User: The target is a DUF2249 domain-containing protein.

Target sequence: MASHRSVVDRTDAPTDRQRTVLDVRSLGPPEPLQRTLETLAELPDEDVLVQRNDRAPQFLYPKLEDRGYVYETVETDDEVVTVVWRA

Starting nanobody: DVQLVESGGGLVQPGGSLRLSCAASGFLSSDDEMGWFRQAPGKEREFIGAMMLRDGKAWYAVSVKGRFTISRDNSKNTLYLQMNSLRPEDTAVYYCAALVFDKEKFKLSIYWGQGTLVTVSS

Folding the sequences together gives this model.
Amino acid sequence: MASHRSVVDRTDAPTDRQRTVLDVRSLGPPEPLQRTLETLAELPDEDVLVQRNDRAPQFLYPKLEDRGYVYETVETDDEVVTVVWRA
Amino acid sequence: DVQLVESGGGLVQPGGSLRLSCAASGFLSSDDEMGWFRQAPGKEREFIGAMMLRDGKAWYAVSVKGRFTISRDNSKNTLYLQMNSLRPEDTAVYYCAALVFDKEKFKLSIYWGQGTLVTVSS
Repeated sequence: MASHRSVVDRTDAPTDRQRTVLDVRSLGPPEPLQRTLETLAELPDEDVLVQRNDRAPQFLYPKLEDRGYVYETVETDDEVVTVVWRA
Repeated sequence: DVQLVESGGGLVQPGGSLRLSCAASGFLSSDDEMGWFRQAPGKEREFIGAMMLRDGKAWYAVSVKGRFTISRDNSKNTLYLQMNSLRPEDTAVYYCAALVFDKEKFKLSIYWGQGTLVTVSS
């Protein structure tokens, strides 16, 4: 079992920024997408979002790209973690 | 506001096929998605699949992948769900949803249809 913090270290995300963790694994569609967008709308540009999910958030990616976010998704045995930040 | 009306539900035998329609009225843009959900008696509403309107790419729940296909008629603002190889466990009320994205506010609004009943039984 890897913690979501150790999973973030496997990405190119900056390691010297504040992290906001959003766990959506208990939510059913479309709430994971809705909550993630709400969180990003209020997220400071220097902060990193860590989304914990039970699947890859495929509908999120185009919206991130349109707004200039960088992201990486890492799948583990237990969860799917998507890390979102600005370059 | 977006209003959604589903149609095409009915009784079908196991192994059969059925095509559902969802007519949308109101404004939808390329930034929006439309999708299908279902709710069986006594169960929570279940995601089936959705399509991004920008490019028509669709994603499906594992339970229906390979059996169900989402398509769209842009000229009529209508989303379709083609259901093949139907099973009794597919019996549910099927709902259309529109996920309307406000790009400037980075906010998602969700609109639901009233549902159409599909019964899969001998």

All structures and outcomes here are computed rather than measured, with each effect judged by comparing predicted interfaces.

The first trial is L108V in the binder's CDR3. L108 rests against target L33 and Q34 and makes a backbone hydrogen bond to Q34. What happens?

Advisor: The modelled interaction gets weaker, so the starting design remains the parent. V108 keeps the hydrogen bond and the contact with target L33 but stops packing against Q34. Binder F37 also loses target P30, and binder F106 loses target K63, suggesting that the shorter side chain changes how the nanobody sits.

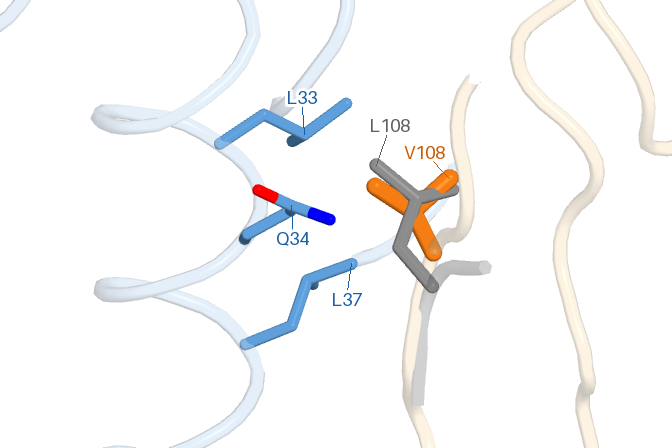
L108V is shown with the old side chain in gray, the new one in orange, and target L33, Q34 and L37 in blue. Throughout, dashed lines are the polar contacts of just the one model drawn; only those that persist from model to model count as bonds in the text.

User: Binder F101, also in CDR3, lies against target L37 and K63. What does F101Q do?

Advisor: The variant is predicted to bind far worse and cannot be placed reliably on the target. Polar glutamine is probably a poor substitute for a ring lying against leucine and the hydrocarbon part of lysine.

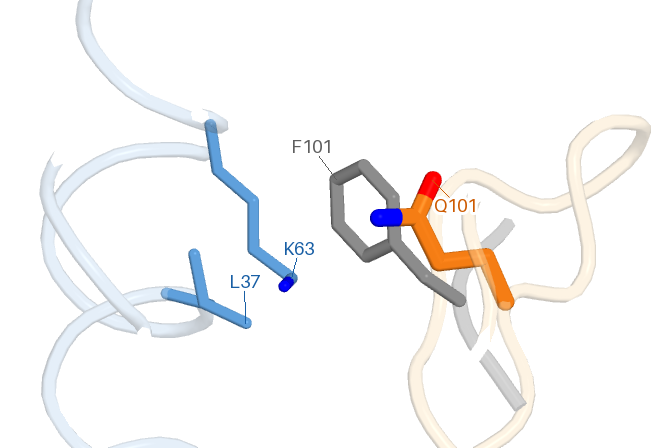
F101Q is laid onto the parent's pose beside target L37 and K63.

User: How about F101L, replacing that same ring with leucine?

Advisor: This is also a much poorer predicted binder, with no dependable pose. Hydrophobicity alone seems insufficient, so the size or flat face of phenylalanine may matter.

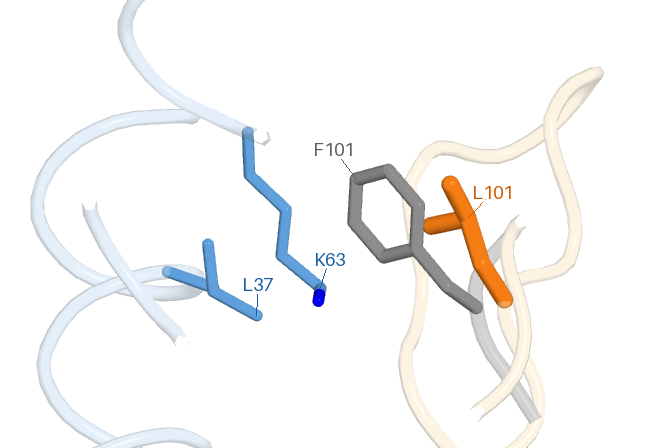
F101L is overlaid on the parent's pose with target L37 and K63.

User: In CDR3, binder I110 touches target P30 and Q34. How does I110V fare?

Advisor: It comes out ahead in the prediction and becomes the parent. V110 keeps target P30 but gives up Q34, and binder W59 loses its hydrogen bond to target Q58. Those losses do not explain the gain, though one less carbon may allow an easier fit.

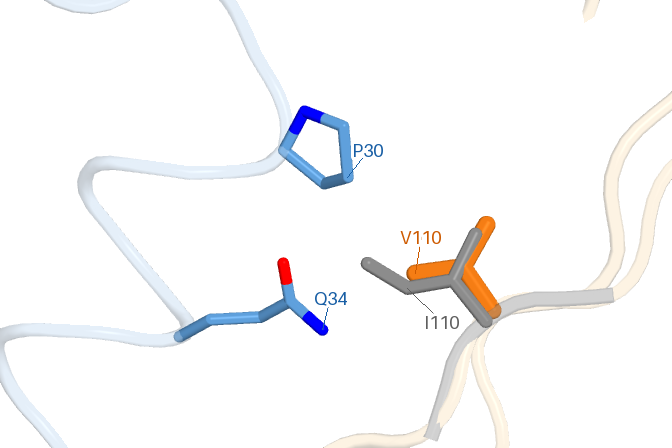
I110V appears beside target P30 and Q34.

User: In this parent, F106 of the binder's CDR3 sits among target L37, L40, R67 and Y69. What about F106A?

Advisor: The modelled interaction gets much weaker, and no reliable pose emerges. Alanine's methyl group presumably leaves empty most of the space that the ring fills between these residues.

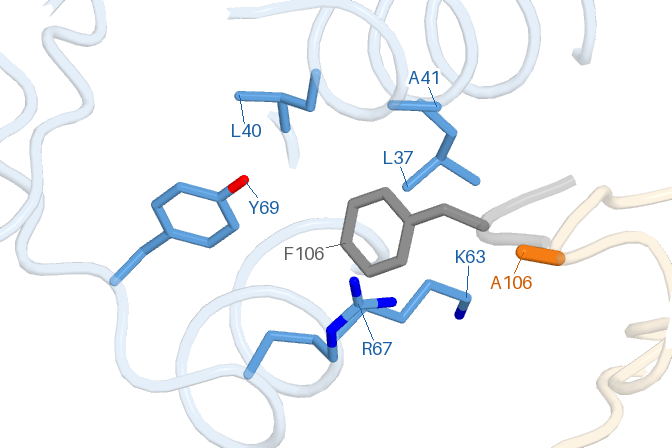
F106A is placed on the parent's pose among target L37, L40, A41, K63, R67 and Y69.

User: F101V puts valine where the binder's ring meets target L37 and K63. What is the result?

Advisor: It falls far behind in the prediction, and its placement is uncertain. Valine is short and branches close to the backbone, so, like glutamine and leucine, it probably cannot reproduce the ring's broad contact.

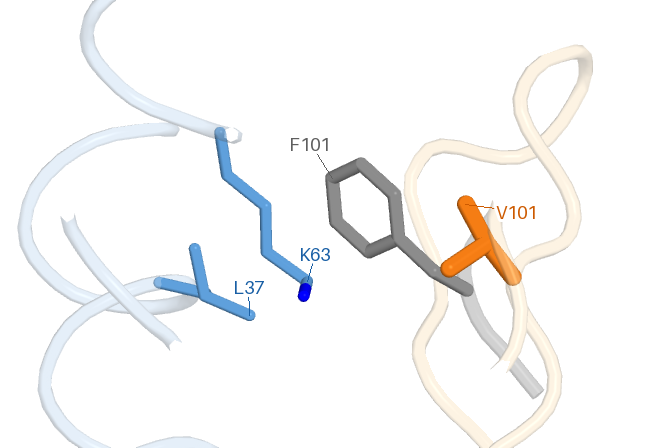
F101V is superimposed on the parent's pose near target L37 and K63.

User: Binder V110 rests on target P30. What follows from V110S?

Advisor: Predicted binding is far worse, so valine stays. S110 loses the packing against target P30 and only grazes Q34. A small polar side chain likely offers too little nonpolar surface to the proline ring.

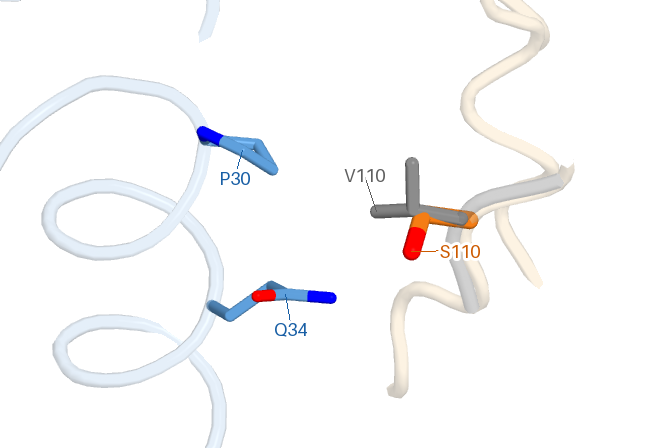
V110S is drawn with target P30 and Q34.

User: F106Y adds a hydroxyl to the binder ring that contacts target L37, L40, R67 and Y69. How does it compare?

Advisor: It is a far poorer predicted binder, without a trustworthy pose. Keeping an aromatic ring is not enough here. The hydroxyl may crowd the site or be buried without a hydrogen-bonding partner.

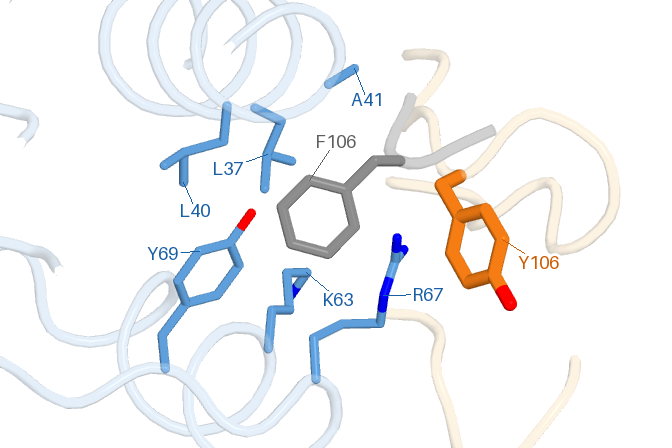
F106Y is laid onto the parent's pose with target L37, L40, A41, K63, R67 and Y69.

User: Binder K103, in CDR3, only brushes target R67. What does K103Y do?

Advisor: The modelled interaction becomes much weaker, and the arrangement of the complex is uncertain. Such a light contact does not explain so large an effect. Lysine's charge or flexibility may matter to the loop.

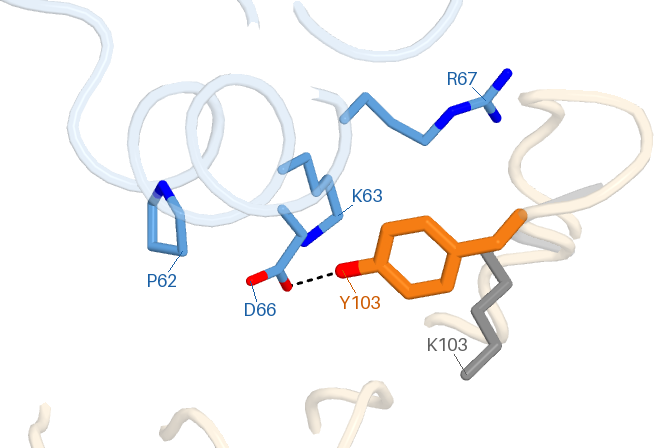
K103Y is shown near target P62, K63, D66 and R67.

User: In CDR2, binder W59 lies against target Q58 and F59. What about W59Y?

Advisor: This variant is predicted to bind worse. Y59 still meets target F59 but loses Q58, and the salt bridge from binder R54 to target D66 disappears. Tryptophan's larger ring system probably spans both neighbours and helps position CDR2.

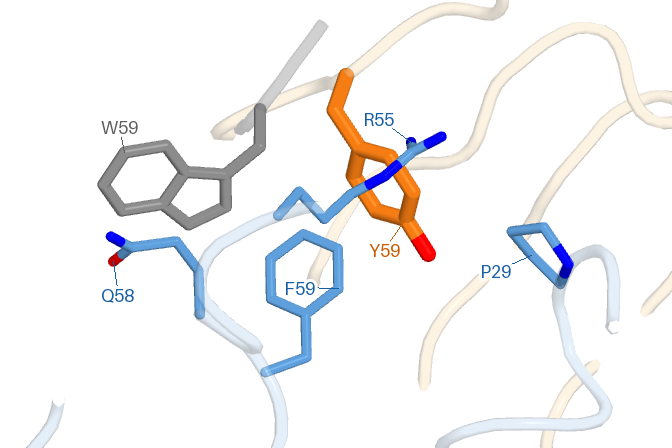
W59Y appears with target P29, R55, Q58 and F59.

User: Binder M52, also in CDR2, contacts target F59 and P62 in the parent. How does M52I turn out?

Advisor: It comes out far behind in the prediction. I52 retains target F59 but loses P62, and binder R54 again loses its salt bridge to target D66. Methionine's long, flexible chain likely reaches across a gap that branched isoleucine cannot.

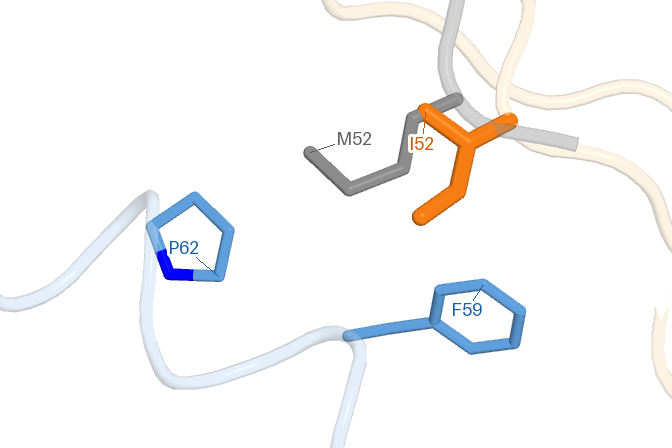
M52I is drawn beside target F59 and P62.

User: In CDR1, binder D31 sits close to target D66, which is also negatively charged. What happens with D31Y?

Advisor: The result is a much poorer predicted binder with no reliable placement. Removing a like-charge pairing might be expected to help, so the contacts do not account for this. Tyrosine may be too bulky, or aspartate may support the loop's shape.

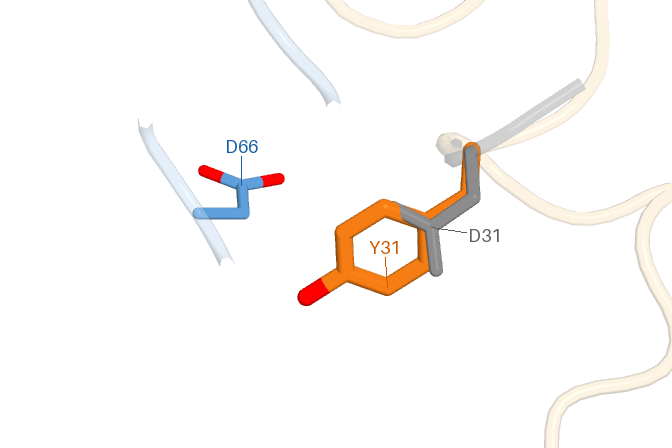
D31Y is overlaid on the parent's pose next to target D66.

User: V110L lengthens the binder side chain that rests on target P30. What is predicted?

Advisor: The modelled interaction gets far weaker, leaving no clear pose. Isoleucine is the same size as leucine and does pack here, so shape is the likelier issue. Valine and isoleucine branch next to the backbone, whereas leucine carries its bulk farther out.

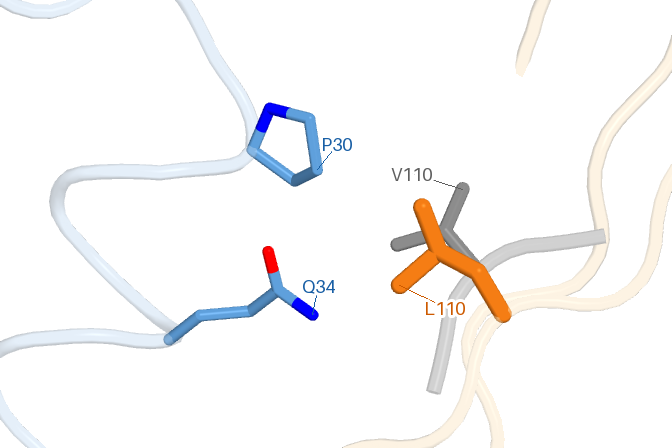
V110L is shown with target P30 and Q34.

User: And V110Y, which puts an aromatic ring at that contact with target P30?

Advisor: It too is predicted to bind far worse, and its position on the target is unresolved. Aromatic rings often stack well on proline, but this spot probably has room only for a compact side chain.

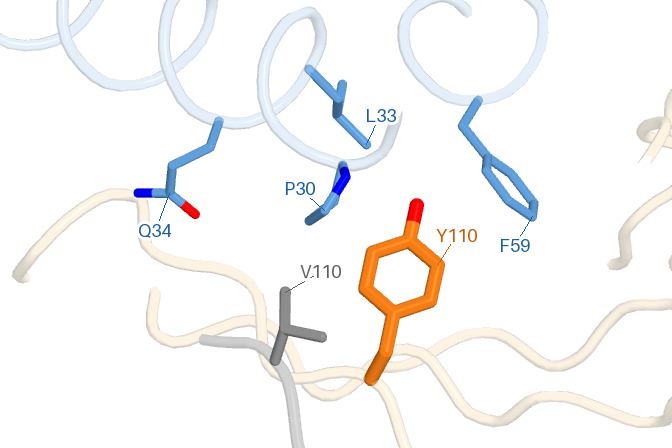
V110Y appears among target P30, L33, Q34 and F59.

User: F106S puts serine in place of the binder ring between target L37, L40, R67 and Y69. How does it do?

Advisor: The prediction puts it far behind the parent, with no dependable pose. Serine removes bulk and adds polarity. Taken with alanine and tyrosine, it suggests that this site needs a large, fully nonpolar side chain.

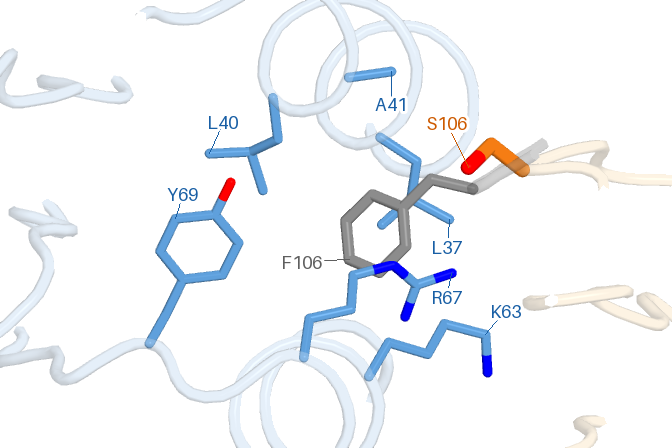
F106S is placed on the parent's pose beside target L37, L40, A41, K63, R67 and Y69.

User: In the parent carrying I110V, binder L108 touches target L33 and Q34, with a backbone hydrogen bond to Q34. What does L108V do here?

Advisor: The modelled interaction gets stronger, and L108V+I110V becomes the parent. V108 keeps all of those contacts and adds target L37. The same mutation comes out behind when the binder has I110, so its effect depends on that neighbour. Two valines may let this stretch of CDR3 settle more closely against the target helix.

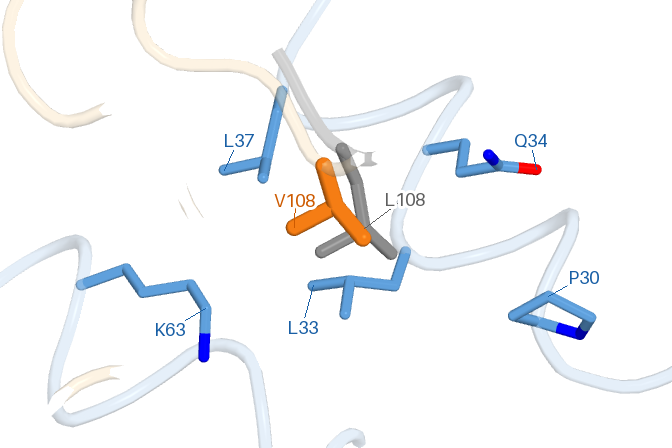
L108V is drawn with target P30, L33, Q34, L37 and K63.

User: Binder E33, in CDR1, lies against target F59 and forms a salt bridge with target K63. What about E33D?

Advisor: It is a better predicted binder, and the mutation is kept. D33 makes the same two contacts, so they alone do not explain the gain. Aspartate offers the same charge on a shorter chain, which may fit more easily or lose less freedom on binding.

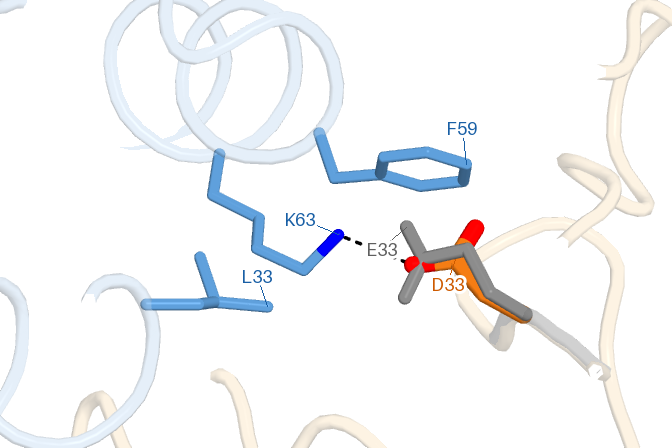
E33D is shown beside target L33, F59 and K63.

User: Which design is best overall, and what does this target want from a binder?

Advisor: The best is E33D+L108V+I110V, which is predicted to bind far better than the start and has a confidently modelled interface.

Final sequence: DVQLVESGGGLVQPGGSLRLSCAASGFLSSDDDMGWFRQAPGKEREFIGAMMLRDGKAWYAVSVKGRFTISRDNSKNTLYLQMNSLRPEDTAVYYCAALVFDKEKFKVSVYWGQGTLVTVSS

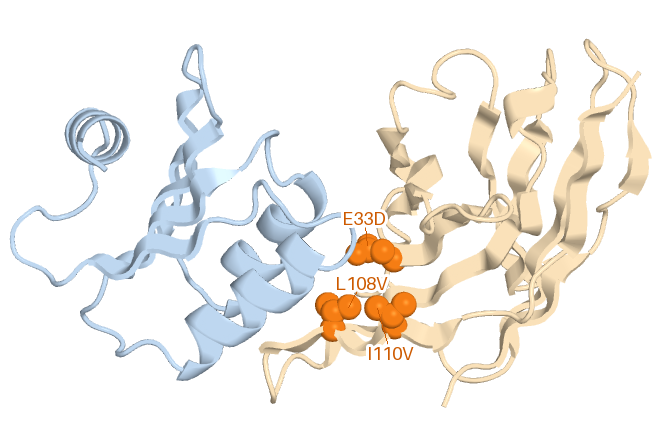
The whole final complex shows the target in pale blue, the binder in pale orange, and the side chains that differ from the start as orange spheres.

The predictions favor two CDR3 phenylalanines against the target's helices. Binder F101 covers target L37 and K63, while binder F106 sits among target L37, L40, A41, K63, R67 and Y69. Nearby, compact valines are preferred as a pair. Binder V110 rests on target P30, and binder V108 meets target L33, Q34, L37 and K63, with a backbone hydrogen bond to Q34.

In CDR2, the predictions favor reach and breadth, with binder M52 spanning target F59 and P62 and binder W59 covering target Q58 and F59. In CDR1, they favor a short acid at binder position 33, paired with target K63. The modelled interface also includes the salt bridge from binder R54 to target D66 and the binder's framework F37 and F47 against target P29, though no trial varies those positions.

The changes to avoid, by these predictions, are smaller or more polar replacements for binder F101 and F106, even tyrosine at 106, along with serine, leucine or tyrosine at 110, isoleucine at 52 and tyrosine at 59. Tyrosine is also strongly disfavored at binder positions 31 and 103, so a residue with a light or seemingly unfavorable contact is not necessarily free to change.